The starting design is a nanobody directed at the Ty3 transposon capsid-like protein domain-containing protein of Tanacetum cinerariifolium. All structures and binding effects here are computed, and none has been measured.

Target: MKQLMTAEFCLVEEIQRMEYELCNLKVREYNIVAYTQRFNELALMCPRMVEPEKVKVDAYIQGLTENIKGEVNSSKPANLNEAMRMAHKLMEKKSQARD

Starting design: EVQLQESGGGLVQAGGSLRLSCAASGSSFSKSNTGWYRQAPGKQREVVAVIAKSGLTGYVDSVKGRFTISRDNAKNTVYLQMNSLKPEDTAVYYCNVSEDSNGISTEWGKGTLVTVSS

Modelled complex:
């Protein structure tokens, strides 16, 4: 019986750790591809943190860099796919401009 | 650093089953989160299922109850068991890895084609 409670307790801790990771996830070093991949993985693992779709979209936008966050938000994306498409387009432009 | 090779795709009737495999090379597989992704013609690549390094799993709603992701760290392999296949599941399937440090990923492979006929 202690084994079962220990396993369930460790699962809860793992989920809480992923929720914390999701809340703090940011684009780093202009790597929006890695950010988007990890965001989608965490969203599948932590569905309560990203329901309904508007909450998911807002959470995704919140981790973007400030230089594109406003523009993505102003495009009023209807769903996560639209937000991702705009963010990747804008980040590609910023990366090219730095070259 | 990690190279991935997908296999197990093919043509199957609706309602059928397939098991995809993803062989990884590299020393860090057991420390990585892994997942399966798919891309249908003309659509964006989407996540299908993930399995954390801890073994915890997550699935997109459209495949819950039909697909099961699993991993074998001794063989550096991740699997996707796909049951009750539907024509909507037709896509090229890819595996990939990520780490907890902000989703570092490897380059996408060629994938494995799954075609589900009605």
């Amino acid at each position: 019986m202690k084994q079962l409670m220990t396993a369930e307790f460790c699962l809860v801790e793992e989920i809480q750790r992923m929720e914390y990771e999701l809340c703090n996830l940011k684009v780093r070093e202009y790597n929006i591809v890695a950010y988007t991949q990890r965001f989608n993985e965490l969203a599948l693992m932590c569905p309560r943190m990203v329901e309904p779709e508007k909450v998911k979209v807002d959470a995704y936008i919140q981790g973007l860099t400030e230089n594109i966050k406003g523009e993505v938000n102003s495009s009023k994306p209807a769903n996560l796919n639209e937000a991702m498409r705009m963010a990747h387009k804008l980040m590609e432009k910023k990366s090219q401009a730095r070259d | 650093e990690v190279q991935l090779q997908e296999s197990g795709g093919g043509l199957v009737q609706a309602g059928g089953s397939l098991r995809l495999s993803c062989a990884a090379s590299g020393s860090s597989f057991s420390k990585s989160n892994t997942g399966w992704y798919r891309q249908a013609p003309g659509k964006q690549r989407e996540v299908v299922a993930v399995i954390a390094k801890s073994g915890l799993t997550g699935y997109v709603d459209s495949v819950k109850g039909r697909f099961t992701i699993s991993r074998d760290n001794a063989k550096n392999t991740v699997y996707l068991q796909m049951n009750s296949l539907k024509p909507e599941d037709t896509a090229v399937y890819y595996c990939n890895v990520s780490e907890d440090s902000n989703g570092i990923s490897t380059e996408w492979g060629k994938g494995t084609l799954v075609t589900v006929s009605s």

Residues are numbered sequentially along each chain, not by an antibody scheme. In the binder's CDR2 loop, Val50 rests on target Glu41, Leu44 and Met45, Ser54 on target Glu14, and Leu56 on target Leu11, Met18 and Met45. From the framework, Val47 lies against target Asn40 and Leu44, while Tyr37 hydrogen-bonds to target Glu41. In CDR3, Ser98 also bonds to that glutamate, and Asp100 forms salt bridges with target Arg17 and Arg38.

## Mutant 1

True or false: the Glu99→Gly mutant and the starting design are predicted to bind about equally?

Result: True. This CDR3 glutamate only grazes target Arg38, and glycine makes no lasting contact, so there is probably little to lose. The starting design remains the running best.

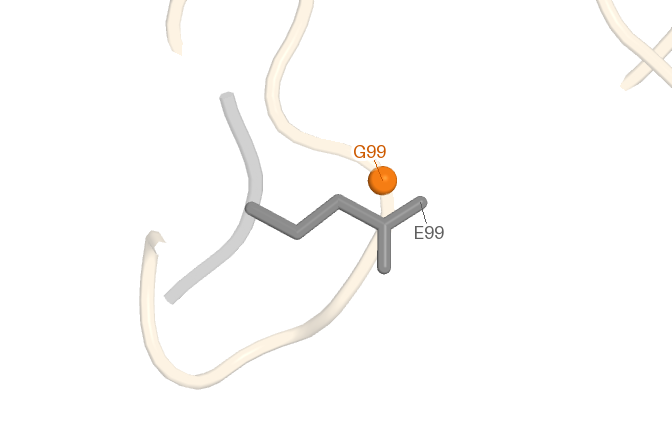
Glu99→Gly, with the old side chain gray and the new one orange; target residues, blue in these close-ups, are too distant to appear here. Each close-up shows one of several predicted models, with close polar atoms joined by dashes; some don't hold up in repeat predictions, and the text doesn't count them.

## Mutant 2

Is Val50→Thr/Leu56→Tyr/Asp100→Asn a help, a worry or neither?

Result: A worry, as binding is predicted to worsen. No reliable pose emerges. The substitutions add polarity to two hydrophobic CDR2 contacts and remove the charge behind CDR3's salt bridges. Any of them could be responsible.

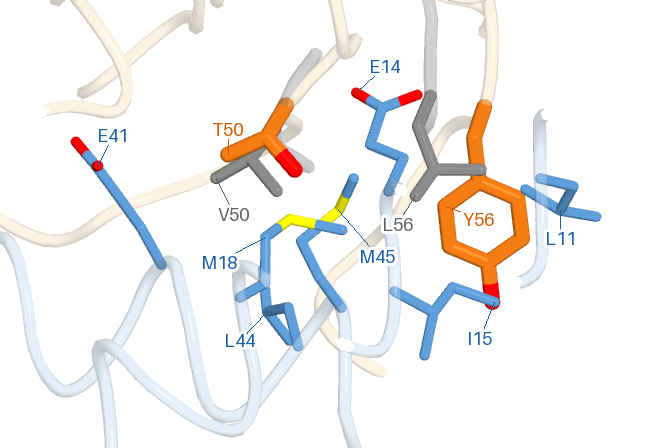
Leu56→Tyr and Val50→Thr with target Leu11, Met18, Glu41, Leu44 and Met45.

## Mutant 3

Estimate whether Ser54→Tyr improves, impairs or maintains binding.

Result: It is predicted to improve binding and becomes the running best. Serine touches only target Glu14, whereas tyrosine also reaches Cys10. The backbone at binder positions 53 to 55 now hydrogen-bonds to target Glu14. The ring may help seat CDR2, outweighing CDR3's lost bonds to target Arg38 and Glu41.

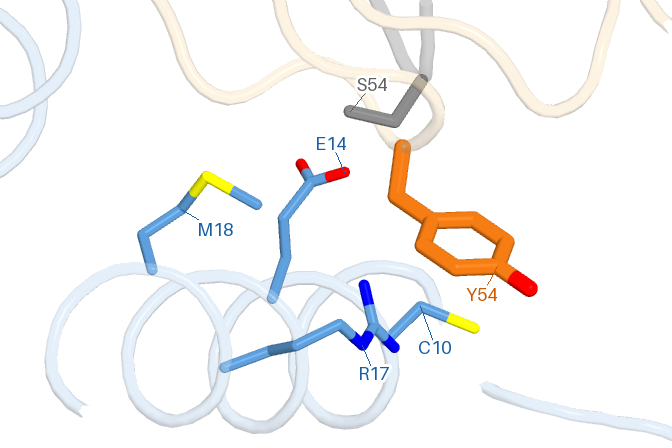
Ser54→Tyr with target Cys10, Glu14, Arg17 and Met18.

## Mutant 4

Does Gly58→Thr do anything to binding?

Result: Yes, it is predicted to weaken it greatly. Binder Gly58 just brushes target Leu44 and Met45, and with threonine the complex has no dependable pose. A side chain that branches so near the backbone may fit poorly here.

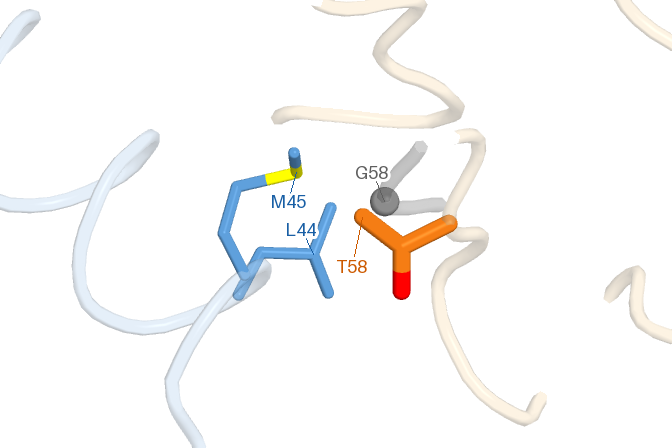
Gly58→Thr with target Leu44 and Met45.

## Mutant 5

How does Leu56→Phe affect recognition of the target?

Result: Predicted recognition suffers badly. Phenylalanine keeps leucine's contacts with target Leu11, Ile15 and Met45 but loses those with Glu14, as do binder Ala52 and Gly55. In this pose, the rigid ring seems to loosen CDR2's hold on the glutamate.

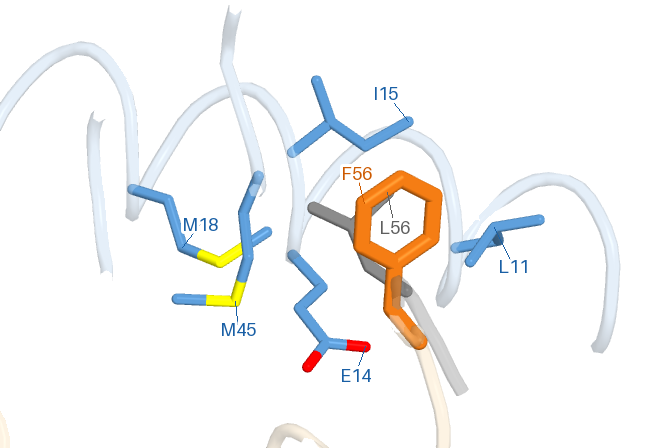
Leu56→Phe with target Leu11, Glu14, Ile15 and Met45.

## Mutant 6

Where does Gly58→Trp land relative to the running best?

Result: Far below it in predicted binding. Glycine's light touch on target Leu44 and Met45 gives way to an uncertain pose. The bulky indole may simply lack room.

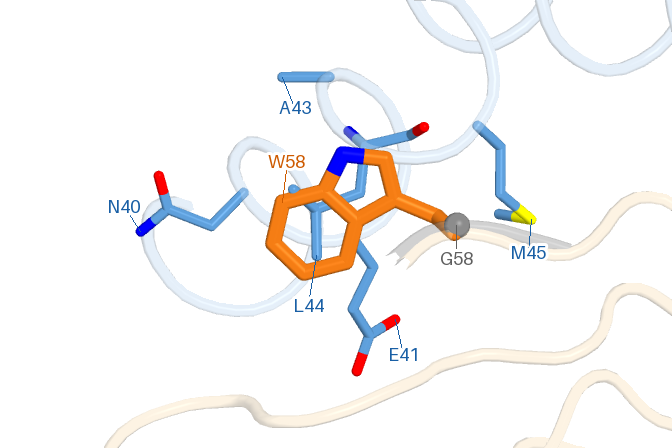
Gly58→Trp laid onto the earlier design's pose, with target Glu41, Leu44 and Met45.

## Mutant 7

True or false: the Tyr54→Asp mutant and the running best bind about equally?

Result: False; the mutant is predicted to bind far worse. Aspartate gives up the contact with target Cys10 and puts a negative charge beside target Glu14. Repulsion could explain why the backbone bonds from binder positions 53 to 55 disappear too.

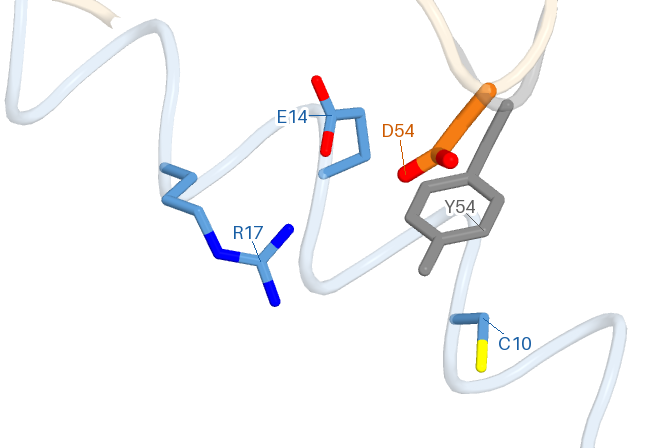
Tyr54→Asp with target Cys10, Glu14 and Arg17.

## Mutant 8

Is Gly58→Met a help, a worry or neither?

Result: A worry, with predicted binding falling sharply. Methionine might seem a natural partner for target Leu44 and Met45, which glycine hardly reaches, yet no convincing pose is found. Hydrophobicity alone is apparently not enough here.

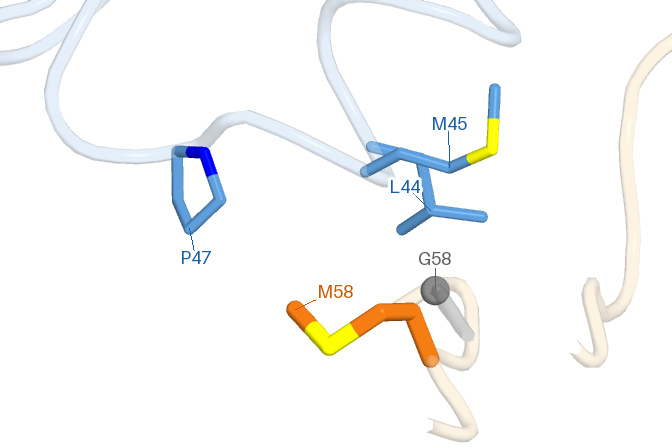
Gly58→Met with target Leu44, Met45 and Pro47.

## Mutant 9

Estimate whether Gly58→Asn/Glu99→Gly/Ile104→Leu improves, impairs or maintains binding.

Result: It is predicted to impair binding. Binder Asn58 lies against target Leu44 and hydrogen-bonds to its backbone. Two previously idle CDR3 positions also engage: Gly99's backbone bonds to target Arg38, and Leu104 meets target Ala34 and Arg38. However, CDR2 loses its contact with target Leu11 and some backbone bonds to Glu14. Those losses may outweigh the gains, but no single substitution can be blamed.

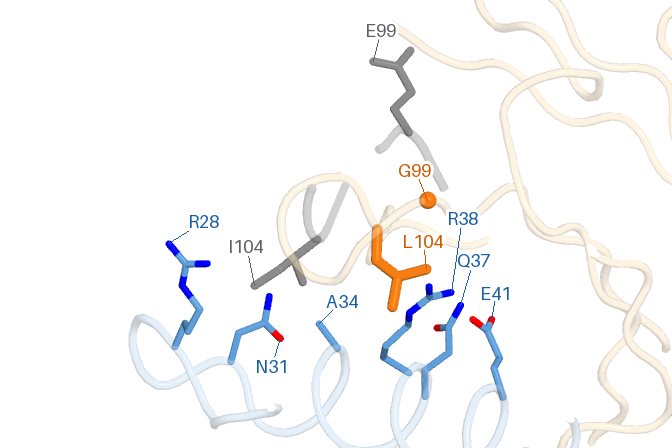
Ile104→Leu and Glu99→Gly with target Ala34, Gln37, Arg38 and Glu41.

## Mutant 10

Does Lys53→Ser do anything to binding?

Result: Yes, it is predicted to weaken it. Serine keeps the backbone bond to target Glu14 and removes a like charge near target Arg17, so the contacts do not explain the loss. Perhaps lysine's attraction to the glutamate matters.

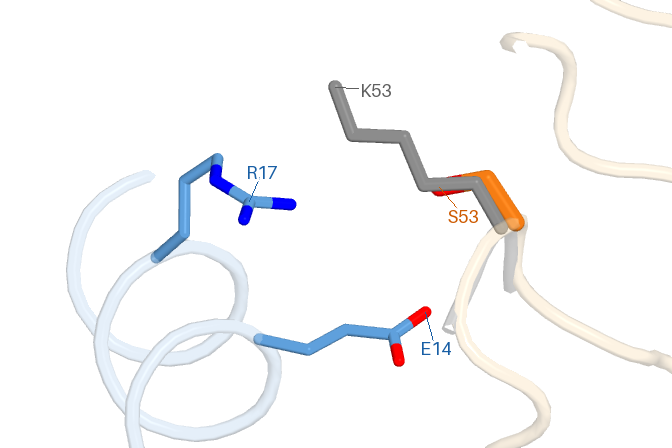
Lys53→Ser with target Glu14 and Arg17.

## Mutant 11

How does Ser32→Leu/Leu56→Phe/Ser98→Leu affect recognition of the target?

Result: Predicted recognition improves, making this the running best. The pose shifts. Binder Leu98 settles on target Glu41 and Met45, where serine had no stable contact. Position 56 leaves target Leu11, Glu14 and Ile15 to lie on Met45 and Pro47. Binder Lys53 trades its backbone bond to target Glu14 for a salt bridge, while position 32 in CDR1 stays out of contact.

Phe56 alone was harmful, so its value appears to depend on its companions and the pose. The credit belongs to the combination.

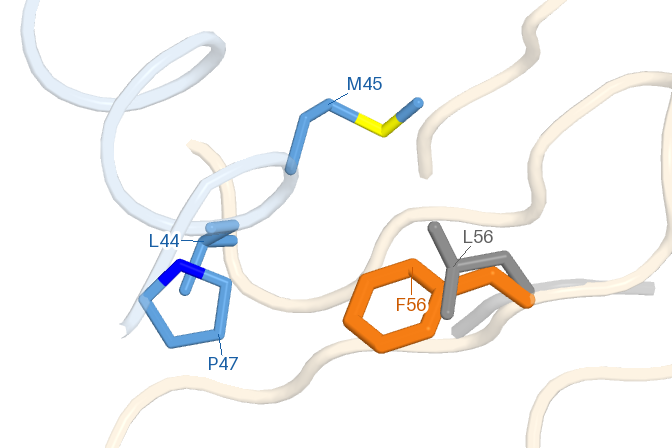
Leu56→Phe with target Leu44, Met45 and Pro47, the old binder laid onto the new pose.

## Mutant 12

Where does Glu99→Gly land relative to the running best?

Result: On par in predicted binding, and it is not kept. A backbone bond to target Arg38 gives way to faint contact with Arg38 and Glu41. Again, this side chain seems dispensable.

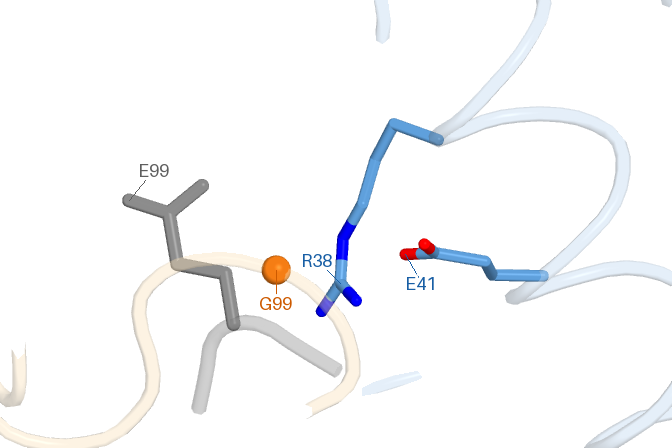
Glu99→Gly with target Arg38 and Glu41.

## Mutant 13

True or false: the Val50→Tyr/Asp100→Thr/Ser101→Tyr mutant and the running best bind about equally?

Result: False; the mutant is predicted to bind far worse. Binder Tyr50 still meets target Leu44 and Met45, Tyr101 still meets target Arg17, and position 100 remains marginal. But binder Phe56 loses target Met45 and Pro47, and binder Glu99 comes near the like-charged target Glu14. The added bulk may displace Phe56, though the substitutions cannot be separated.

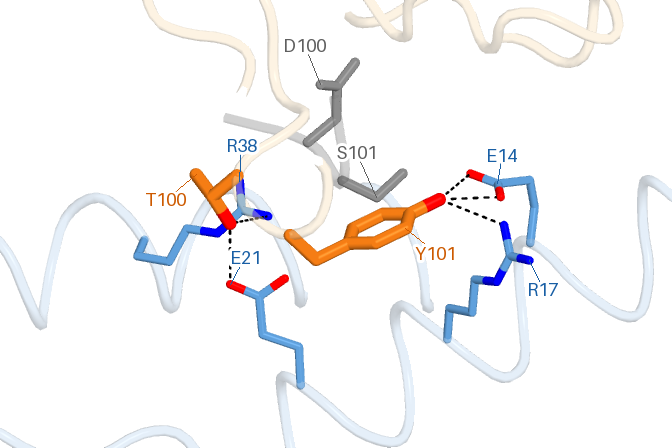
Ser101→Tyr and Asp100→Thr with target Glu14, Arg17, Glu21 and Arg38.

## Mutant 14

Is Asn33→Phe a help, a worry or neither?

Result: A worry, since predicted binding drops steeply. This CDR1 asparagine only skims target Glu14 and Met45, while phenylalanine presses on both and on Met18. The added contacts do not account for the drop. The ring may crowd the site or shield the glutamate from water without offering it a hydrogen bond.

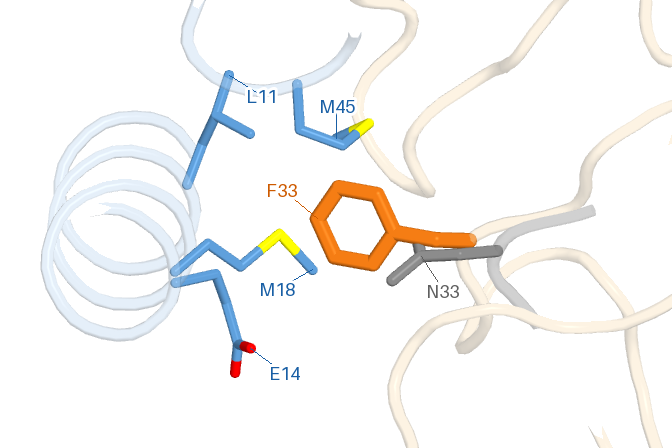
Asn33→Phe with target Leu11, Glu14, Met18 and Met45.

## Mutant 15

Estimate whether Val50→Leu improves, impairs or maintains binding.

Result: It is predicted to impair binding. Leucine keeps valine's contacts with target Leu44 and Met45 and adds Glu41. No lost contact explains the outcome, but the compact valine may fit this space better.

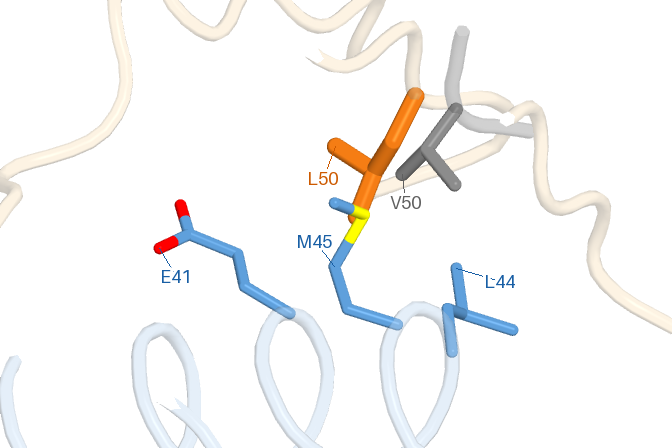
Val50→Leu with target Glu41, Leu44 and Met45.

## Mutant 16

Does Leu98→Gln do anything to binding?

Result: Yes, it is predicted to weaken it severely. Leucine lies against target Glu41 and Met45, and a polar amide in its place leaves no trustworthy pose. Earlier designs managed with serine, but the shifted arrangement seems to rely on a hydrophobic side chain here.

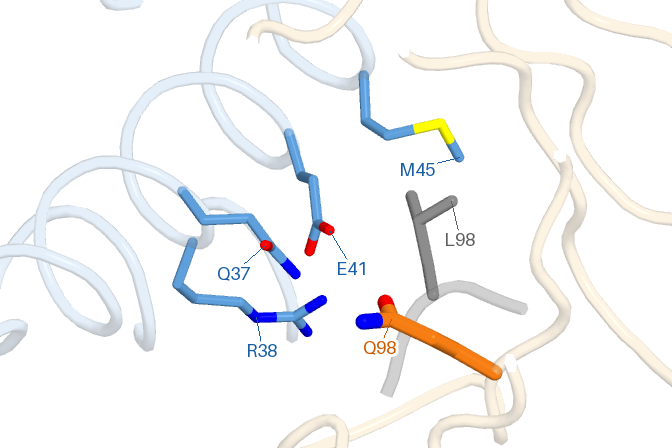
Leu98→Gln laid onto the earlier design's pose, with target Gln37, Arg38, Glu41 and Met45.

## Mutant 17

How does Gly58→Asn affect recognition of the target?

Result: Predicted recognition improves, and this becomes the running best. Where glycine hardly touches target Leu44, asparagine rests on it and hydrogen-bonds to its backbone. A short amide may supply a fit and a bond that threonine, tryptophan and methionine could not, although those were tried before the pose shifted. Asn58 made the same contacts in the unsuccessful mutant 9, so context evidently matters.

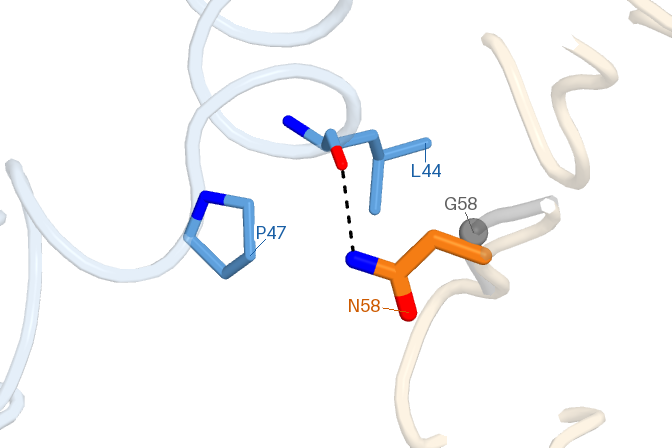
Gly58→Asn with target Leu44 and Pro47.

## Mutant 18

Where does Ser105→Glu land relative to the running best?

Result: On par in predicted binding, and it is not kept. Neither side chain at this CDR3 position holds a contact with the target, which probably explains why the added charge matters little.

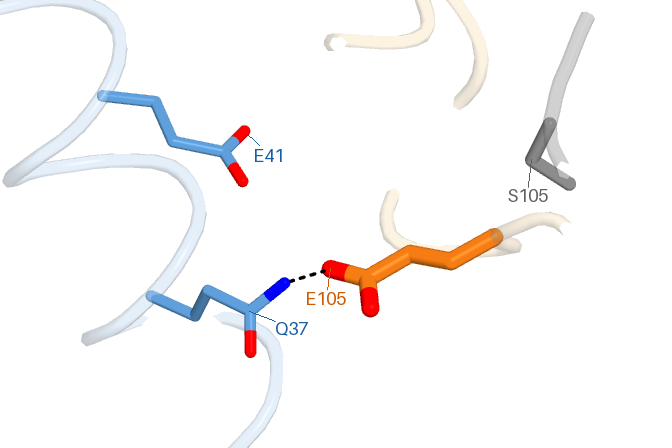
Ser105→Glu with target Gln37 and Glu41, the old binder laid onto the new pose.

## What the target wants

The best design overall is mutant 17, which carries Ser32→Leu/Ser54→Tyr/Leu56→Phe/Gly58→Asn/Ser98→Leu. It is predicted to bind far better than the start, with a confidently modelled interface.

Final design: EVQLQESGGGLVQAGGSLRLSCAASGSSFSKLNTGWYRQAPGKQREVVAVIAKYGFTNYVDSVKGRFTISRDNAKNTVYLQMNSLKPEDTAVYYCNVLEDSNGISTEWGKGTLVTVSS

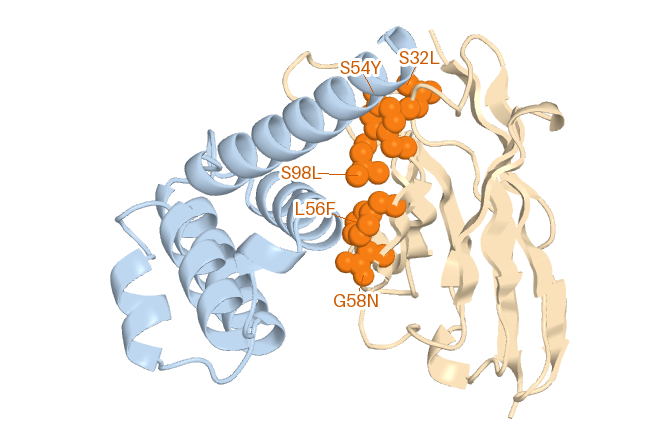
The whole final complex, with the target pale blue, the binder pale orange and side chains that differ from the start as orange spheres.

The predictions favor close hydrophobic cover of the target's helical surface around Leu44, Met45 and Pro47. The binder supplies it with a compact Val50, a nonpolar Leu98 and, in the shifted pose, Phe56. Asn58 adds a hydrogen bond to the backbone of target Leu44. Framework residues Val47 and Val60 also cover that leucine, while binder Tyr37 bonds to target Glu41.

Around target Glu14, the predictions favor complementary polar partners: a salt bridge from binder Lys53 and a hydrogen bond from binder Asn33. Beside them, the aromatic Tyr54 covers target Cys10 and Leu11.

On the binder, the models argue against an acid at 54, losing the lysine at 53, a ring at 33, a larger side chain at 50, glutamine at 98, and threonine or large hydrophobes at 58. Positions 99 and 105 appear tolerant of the changes tried. Extra contacts alone do not guarantee better predicted binding, and each substitution is best judged in the pose it will occupy.